User: The target is V-type proton ATPase subunit E from Fretibacterium: MSLADIKAKITAEAQEQIKELEAQNKAHIDEITRRSDAEVKAIRDSYKTRLAQEEPEVLKRREIVAELDAKKVDLGVKQRLVNEAFDAALTKLADLTGDKYIDFVGTLMDKAVVTGKETVLVGQNEKHITSSWLDDYNAAHNTSLTLSDKRLAISGGFVLRNERIDINCSWEMLLKDIRPDIEPAVIKKMFP

The starting design is a 64-residue minibinder: DDDDDDLTDEERRRRRRRRRAGRLEQMLRAAETGDDLADVIVDFVRRDAVDGLLERLLRRAQRR

In silico complex, binder last:
């Protein structure tokens, strides 16, 4: 075997080792690339799945909120219009003609008097429930009601006071008490 | 209302509530404006004082 043959053999073995190392490196790179691509795909698919699940829920929540907001606005308008009707009713009660006002007061007083010795309290602008009228009432009903000097923040009617309780027959209280009973029918009439 | 004598107290209260609701609906039938509704409310309050509104106010009377 010549020296040239030994060199050629060593060179060929070295080239074969280089070729094997390059093949191993390519295999490692391919495996790393394959794992990286699989991981990127898994992450992307996970985001697609999450978006597909979450998007309909987000849209449904937004629709529910918008529907509730619209119902809230509609209810607010209805409530305002009902409030205006009851405010107008209070004004009409305050503006009752003297005969109608006194007839209604007399009816309420006949039902509200318990002891016959109550103190009558009236509003600042009271024009019909006077000491003279109350004296006539007392004579006709055999009562001893007295008119208080104290004035209330009411638009009409009266409050009867005895040592134990107050009975509020003001226009404000009459409307406040009856309103829950009639408001559904008023709403149904206003908004069929 | 001759039938009221045969009813329990609870049945009488329910029948009164139905008659009251019927009167209100009748009064509301002709209303066309907000002013008409206010007139109905006034007229109903004045009539209801006869029927027992005041009994409810007495139950809500405030102690001194």
């Amino acid at each position: 075997m010549s020296l040239a043959d030994i060199k050629a053999k060593i060179t060929a073995e070295a080239q074969e080792q280089i070729k094997e190392l390059e093949a191993q490196n390519k295999a490692h790179i391919d495996e790393i690339t394959r794992r990286s691509d699989a991981e990127v795909k898994a992450i992307r698919d996970s985001y697609k799945t999450r978006l597909a699940q979450e998007e309909p829920e987000v849209l449904k929540r937004r629709e529910i909120v918008a529907e509730l907001d619209a119902k809230k606005v509609d209810l607010g308008v209805k409530q305002r219009l009902v409030n205006e009707a009851f405010d107008a009713a209070l004004t009409k009660l305050a503006d009752l003609t003297g005969d109608k006002y006194i007839d209604f007061v007399g009816t309420l007083m006949d039902k509200a008097v318990v002891t016959g010795k109550e103190t009558v309290l009236v509003g600042q602008n009271e024009k019909h429930i006077t000491s003279s009228w109350l004296d006539d009432y007392n004579a006709a009903h055999n009562t001893s009601l007295t008119l208080s000097d104290k004035r209330l923040a009411i638009s009409g009617g009266f409050v009867l006071r005895n040592e134990r309780i107050d009975i509020n027959c003001s226009w404000e209280m009459l409307l406040k008490d009856i309103r829950p009973d009639i408001e559904p029918a008023v709403i149904k009439k206003m908004f069929p | 209302d001759d039938d009221d004598d045969d009813l329990t107290d609870e049945e009488r209260r329910r029948r009164r509530r139905r008659r009251r609701a019927g009167r209100l609906e009748q009064m509301l039938r002709a209303a066309e404006t907000g002013d008409d509704l206010a007139d109905v409310i006034v007229d109903f309050v004045r009539r209801d004082a006869v029927d027992g509104l005041l009994e409810r106010l007495l139950r809500r009377a405030q102690r001194r």

Where do they meet?

Advisor: The binder's two helices cover a mostly helical site. Its nonpolar floor includes target Ala85, Phe86, Ala89, Leu93, Phe104, Ile178 and Ile182, bordered by charged Lys92, Lys111, Asp177, Asp181 and Lys189. All structures and effects on binding here are computed predictions, not measurements.

User: How does the first trial, A38V, R46M and V50A, compare with the start in affinity?

Advisor: It is predicted to outperform the start, and becomes the parent, the design that receives further swaps. Binder Val38 keeps alanine's contacts with target Ala88, Ala89 and Lys92 and adds Ala85. Binder Arg46 sits near the like-charged target Lys100, whereas Met46 drops that charge, keeps target Phe104 and reaches Leu93 and Leu96. Binder Ala50 makes a backbone hydrogen bond to target Lys111. Fuller nonpolar packing and less repulsion probably help, though no swap is isolated.

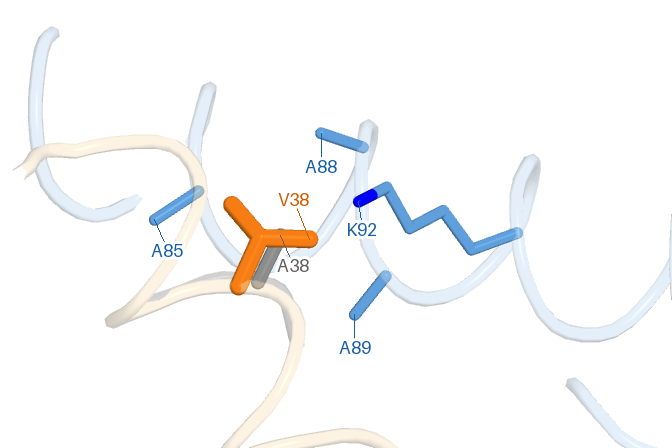
A38V beside target Ala85, Ala88, Ala89 and Lys92, with the old side chain gray, the new one orange and target residues blue. The close-ups each come from a single predicted structure, whose polar contacts are dashed; some don't hold up in repeat predictions, and the text doesn't count them.

User: Do M27F, I41L and L54R make the binder stickier?

Advisor: No, it is modelled as far less sticky, so the parent stays. Binder Phe27 reaches target Val186, where Met27 has no lasting contact, but Leu41 loses isoleucine's hold on target Ala85 and Val186. Binder Arg54 trades packing against target Lys111 and Ala112 for hydrogen bonds to the target backbone.

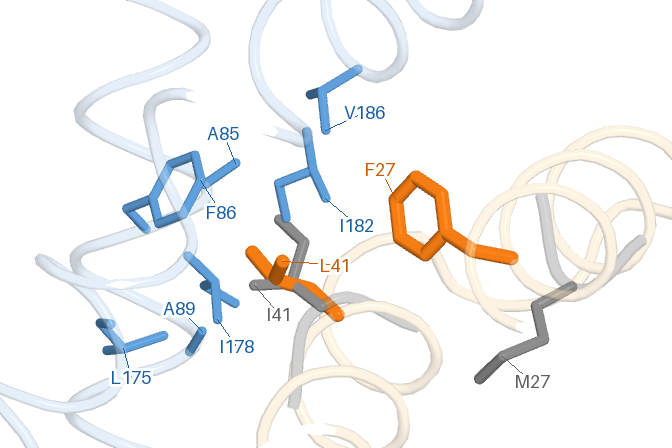
I41L and M27F with target Ala85, Phe86, Ala89 and Val186.

User: After L24V and M27F, how well does it bind?

Advisor: Much less well than the parent, by prediction. Binder Leu24 rests on target Ile182 and Ala185; the shorter Val24 only grazes the target, while Phe27 takes over both residues and Val186. Binder Leu28 loses target Lys189, so the ring may be unsettling its neighbors.

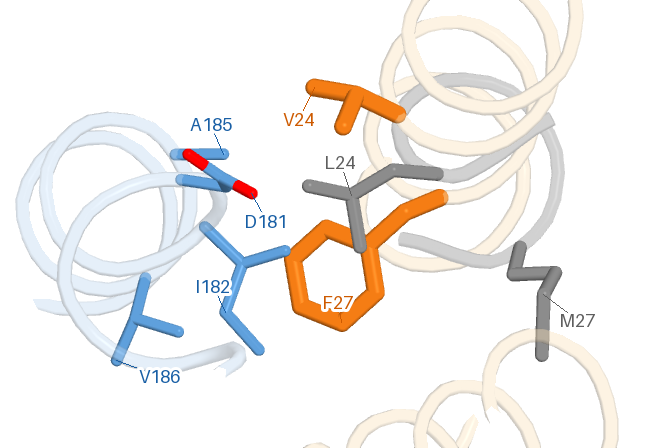
L24V and M27F with target Asp181, Ile182, Ala185 and Val186.

User: Is binding gained or reduced with just M27F and I41L?

Advisor: Predicted binding is sharply reduced. Binder Phe27 finds no stable partner here, Leu41 again gives up target Ala85 and Val186, and binder Leu37 also leaves Val186. The large drop therefore occurs even without L54R.

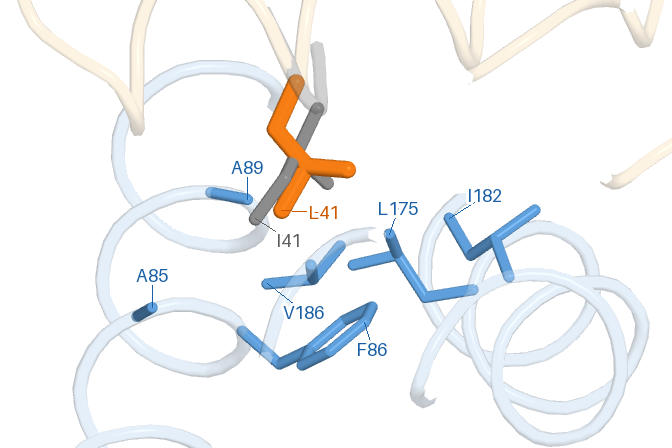
I41L with target Ala85, Phe86, Ala89 and Val186.

User: Suppose A31E and L37F go in. What happens to binding?

Advisor: It is expected to decrease greatly. Binder Ala31, in the loop, hydrogen-bonds through its backbone to target Lys189, and Glu31 loses that link despite its complementary charge. Binder Phe37 adds target Lys189 to leucine's contacts with Val186 and Met190, but binder Val38 and Ile41 come off target Ala85, perhaps displaced by the added bulk.

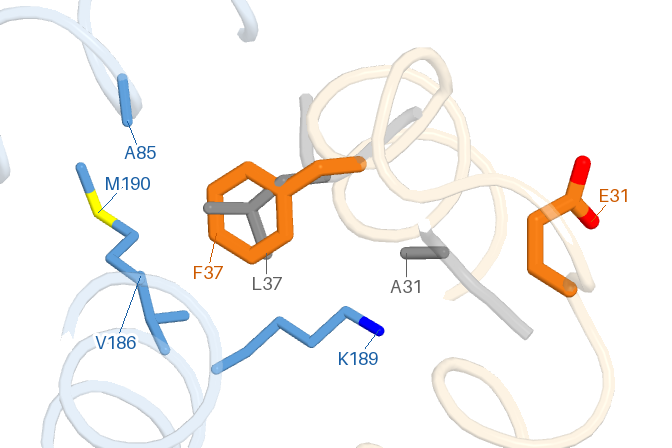
L37F and A31E with target Val186, Lys189 and Met190.

User: How does the L28V, I41F and D48M variant compare with the parent?

Advisor: Its predicted affinity falls far short. In the parent, binder Leu28 holds target Ala185 and Lys189, binder Ile41 nestles by target Phe86, and binder Asp48 lies against target Ile178. The variant cannot be placed reliably, so its contacts are unknown. Crowding by Phe41 is only a possibility.

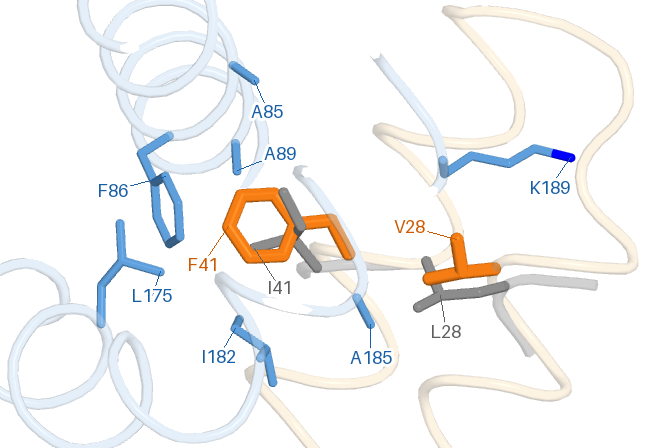
I41F and L28V with target Phe86, Ala89, Ala185 and Lys189.

User: Do R20N, L37E and V38A make it stickier?

Advisor: No, far less sticky in the prediction. Binder Asn20 loses arginine's salt bridge to target Asp181. Binder Glu37 keeps target Met190 but loses Val186, putting a charge on a greasy patch, and binder Ala38 no longer reaches target Ala85. Each could contribute.

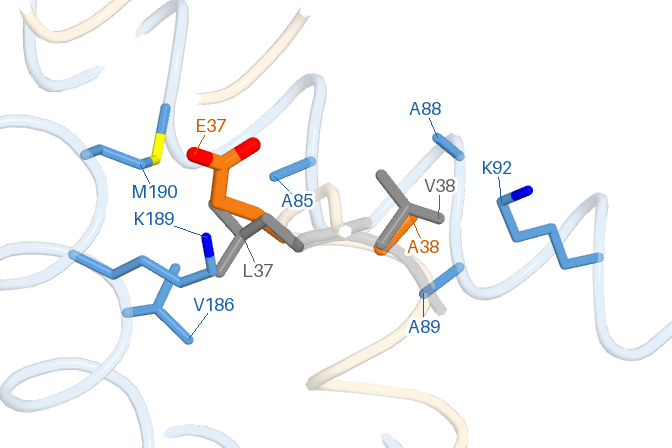
V38A and L37E with target Ala85, Ala89, Val186 and Met190.

User: After L24V and I41L, how well does it bind?

Advisor: Better than before, the prediction says, and this becomes the parent. Binder Val24 keeps target Ile182 but drops Ala185; binder Leu41 keeps target Ala85, Phe86 and Ala89 but drops Val186. Meanwhile binder Arg20 gains a salt bridge and hydrogen bond to target Asp177, and binder Arg17 meets target Asp181. The first helix may settle more favorably. Both swaps fare badly alongside M27F, which casts suspicion on the phenylalanine.

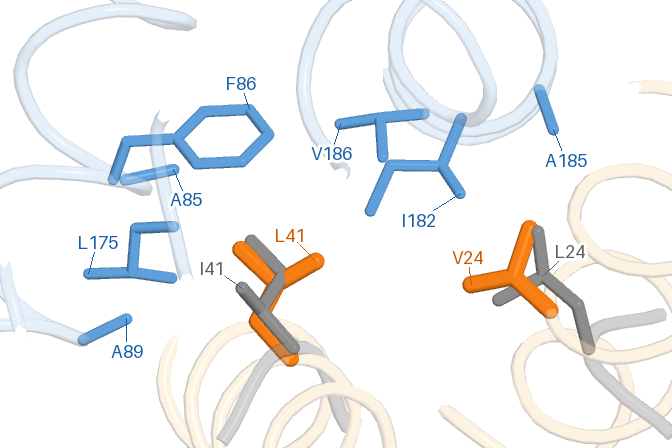
I41L and L24V with target Ala85, Phe86, Ala89 and Ile182.

User: Is binding gained or reduced with L54R, R56I and L57I?

Advisor: Neither; computed binding is about unchanged, and the parent stays. Binder Arg54 loses leucine's contact with target Lys111, while binder Ile57 picks up target Ile167. Binder position 56 has no persistent contact either way. The small loss and gain may offset each other.

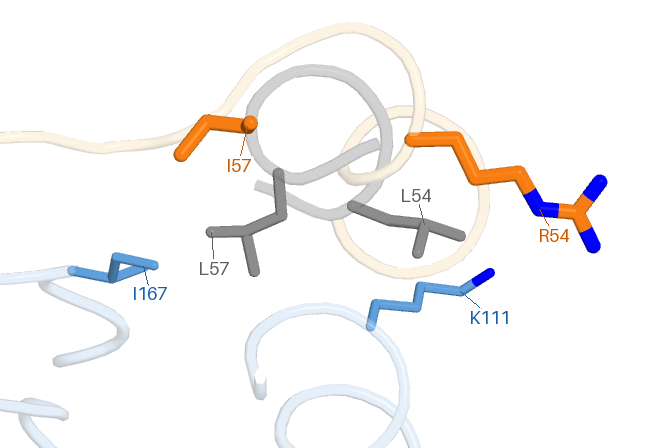
L57I and L54R with target Lys111 and Ile167, the old binder overlaid on the new pose.

User: What happens to binding if M27F and R47A are introduced?

Advisor: It is predicted to decrease steeply. Binder position 47 stays clear of the target as either residue. Binder Phe27, unlike methionine, presses against target Ile182, Ala185 and Val186, while binder Arg17 loses its packing with target Asp181 and binder Arg20 its hydrogen bond to target Asp177. The ring plausibly gains its contacts at the expense of the rest of its helix.

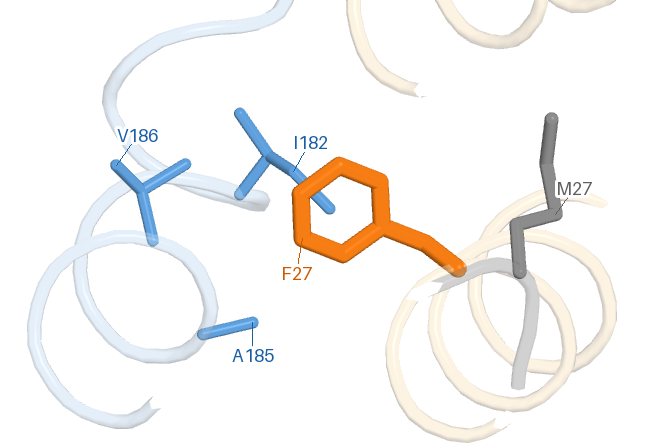
M27F with target Ile182, Ala185 and Val186.

User: How does a trial of M27F, L54R and R56I compare with the parent?

Advisor: It falls far short in modelled affinity. Binder Arg54 replaces packing against target Lys111 with a hydrogen bond to its backbone, and binder Ile56 newly touches target Asp177. Binder Phe27 occupies the same patch again, and Leu28 loses target Val186, suggesting that the two compete for room.

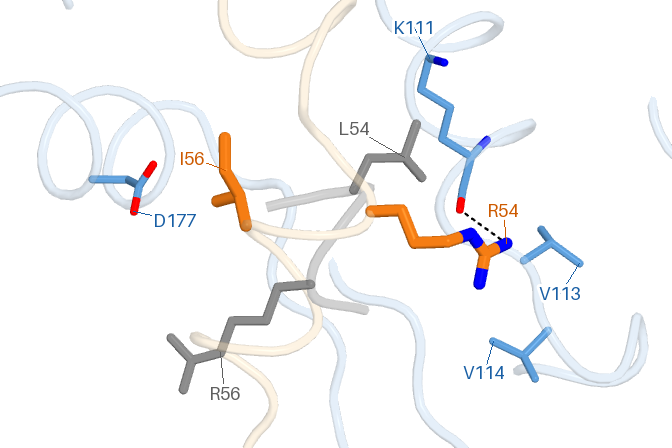
L54R and R56I with target Lys111 and Asp177, the old binder overlaid on the new pose.

User: Do M27F, R56I and L57I make it stickier?

Advisor: No, it is computed to be much less sticky. Binder Ile56 gains target Asp177, and binder Ile57 gains target Ile167 and Cys169. Yet with Phe27 on that patch, binder Leu28 loses target Val186 and its hydrogen bond to Lys189. The new contacts apparently cannot compensate.

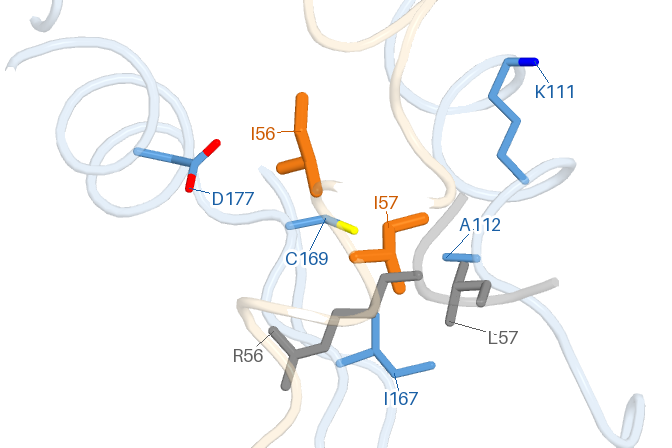
L57I and R56I with target Ile167, Cys169 and Asp177, the old binder overlaid on the new pose.

User: After M27F, L54R and L57I, how well does it bind?

Advisor: It is expected to bind far less well. Binder Ile57 reaches target Ala112 and Ile167, binder Arg54 lets go of target Lys111, and Phe27 comes with the same losses at binder Leu28. L54R and L57I are tolerated alongside R56I, so M27F is again the likely cause.

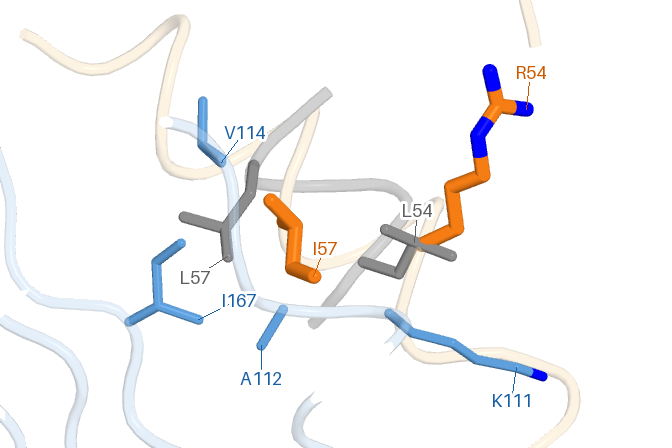
L57I and L54R with target Lys111, Ala112 and Ile167, the old binder overlaid on the new pose.

User: Is binding gained or reduced with R18E, L54R and R56I?

Advisor: Greatly reduced, according to the prediction. Binder position 18 has no regular partner before or after, Arg54 only brushes target Lys111, and binder Ile56 meets target Asp177. These contacts do not explain so large a drop. Binder Arg17 and Leu28 lose contacts too, so the charge reversal might disturb the first helix indirectly.

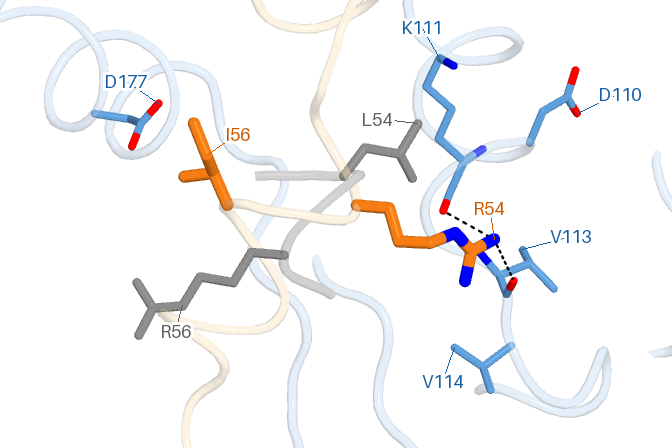
L54R and R56I with target Lys111 and Asp177, the old binder overlaid on the new pose.

User: Suppose the swaps are V42A, V45A and L54R. What happens to binding?

Advisor: Predicted binding roughly stays put, and the parent is kept. Binder Ala42 retains target Leu93 and exchanges Ala89 for Lys92. Binder Val45 packs against target Leu93, Leu174, Leu175 and Ile178, whereas Ala45 merely skims that pocket, as binder Arg54 does target Lys111. The contacts do not show why losing this packing costs so little.

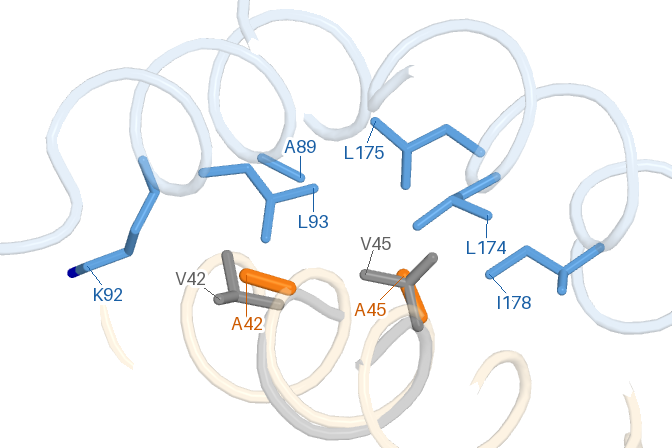
V45A and V42A with target Lys92, Leu93, Leu175 and Ile178.

User: How does the V38A and M46Q variant compare with the parent?

Advisor: It falls short in predicted affinity. Binder Ala38 loses target Ala89, and the polar binder Gln46 keeps target Phe104 but loses Leu93 and Leu96. This supports a role for nonpolar packing here, without separating the two positions.

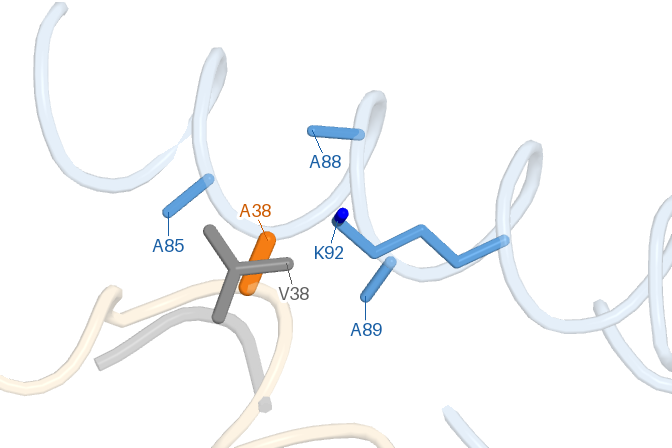
V38A with target Ala85, Ala88, Ala89 and Lys92.

User: Which design comes out best overall?

Advisor: The one carrying L24V, A38V, I41L, R46M and V50A. It is predicted to bind better than the start, with a confidently modelled interface.

Its sequence is: DDDDDDLTDEERRRRRRRRRAGRVEQMLRAAETGDDLVDVLVDFVMRDAADGLLERLLRRAQRR

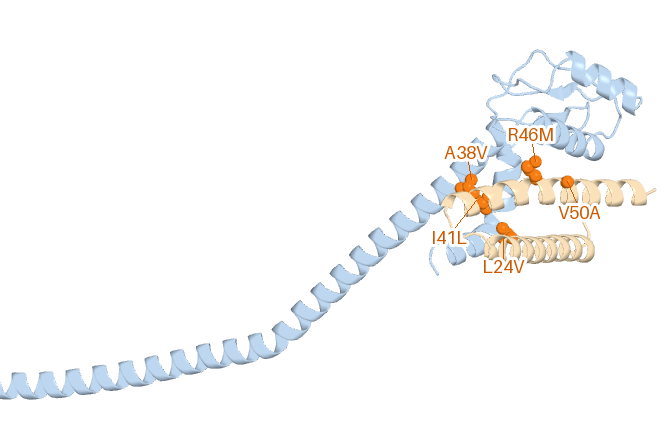
The final complex, target pale blue and binder pale orange, with side chains that differ from the start as orange spheres.

User: What does this target want from a binder?

Advisor: The predictions favor medium-sized nonpolar side chains along the binder's second helix: Leu37 against target Val186 and Met190, binder Val38 and Leu41 around target Ala89, and binder Met46 against target Leu93, Leu96 and Phe104. Elsewhere they favor a compact binder Val24 on target Ile182, binder Arg17 and Arg20 facing the target's acidic Asp177 and Asp181 patch, and binder Leu28 and Ala31 offering backbone hydrogen bonds to target Lys189. Binder positions 42 and 45 tolerate alanine, and 54, 56 and 57 can change together with little effect.

Above all, the predictions disfavor phenylalanine at binder position 27: every variant carrying it fares far worse, even when the ring adds contacts. Combinations with phenylalanine at 37 or 41, glutamate at 18, 31 or 37, or glutamine at 46 also lose out, though these swaps always come with others, so their individual costs remain inferred.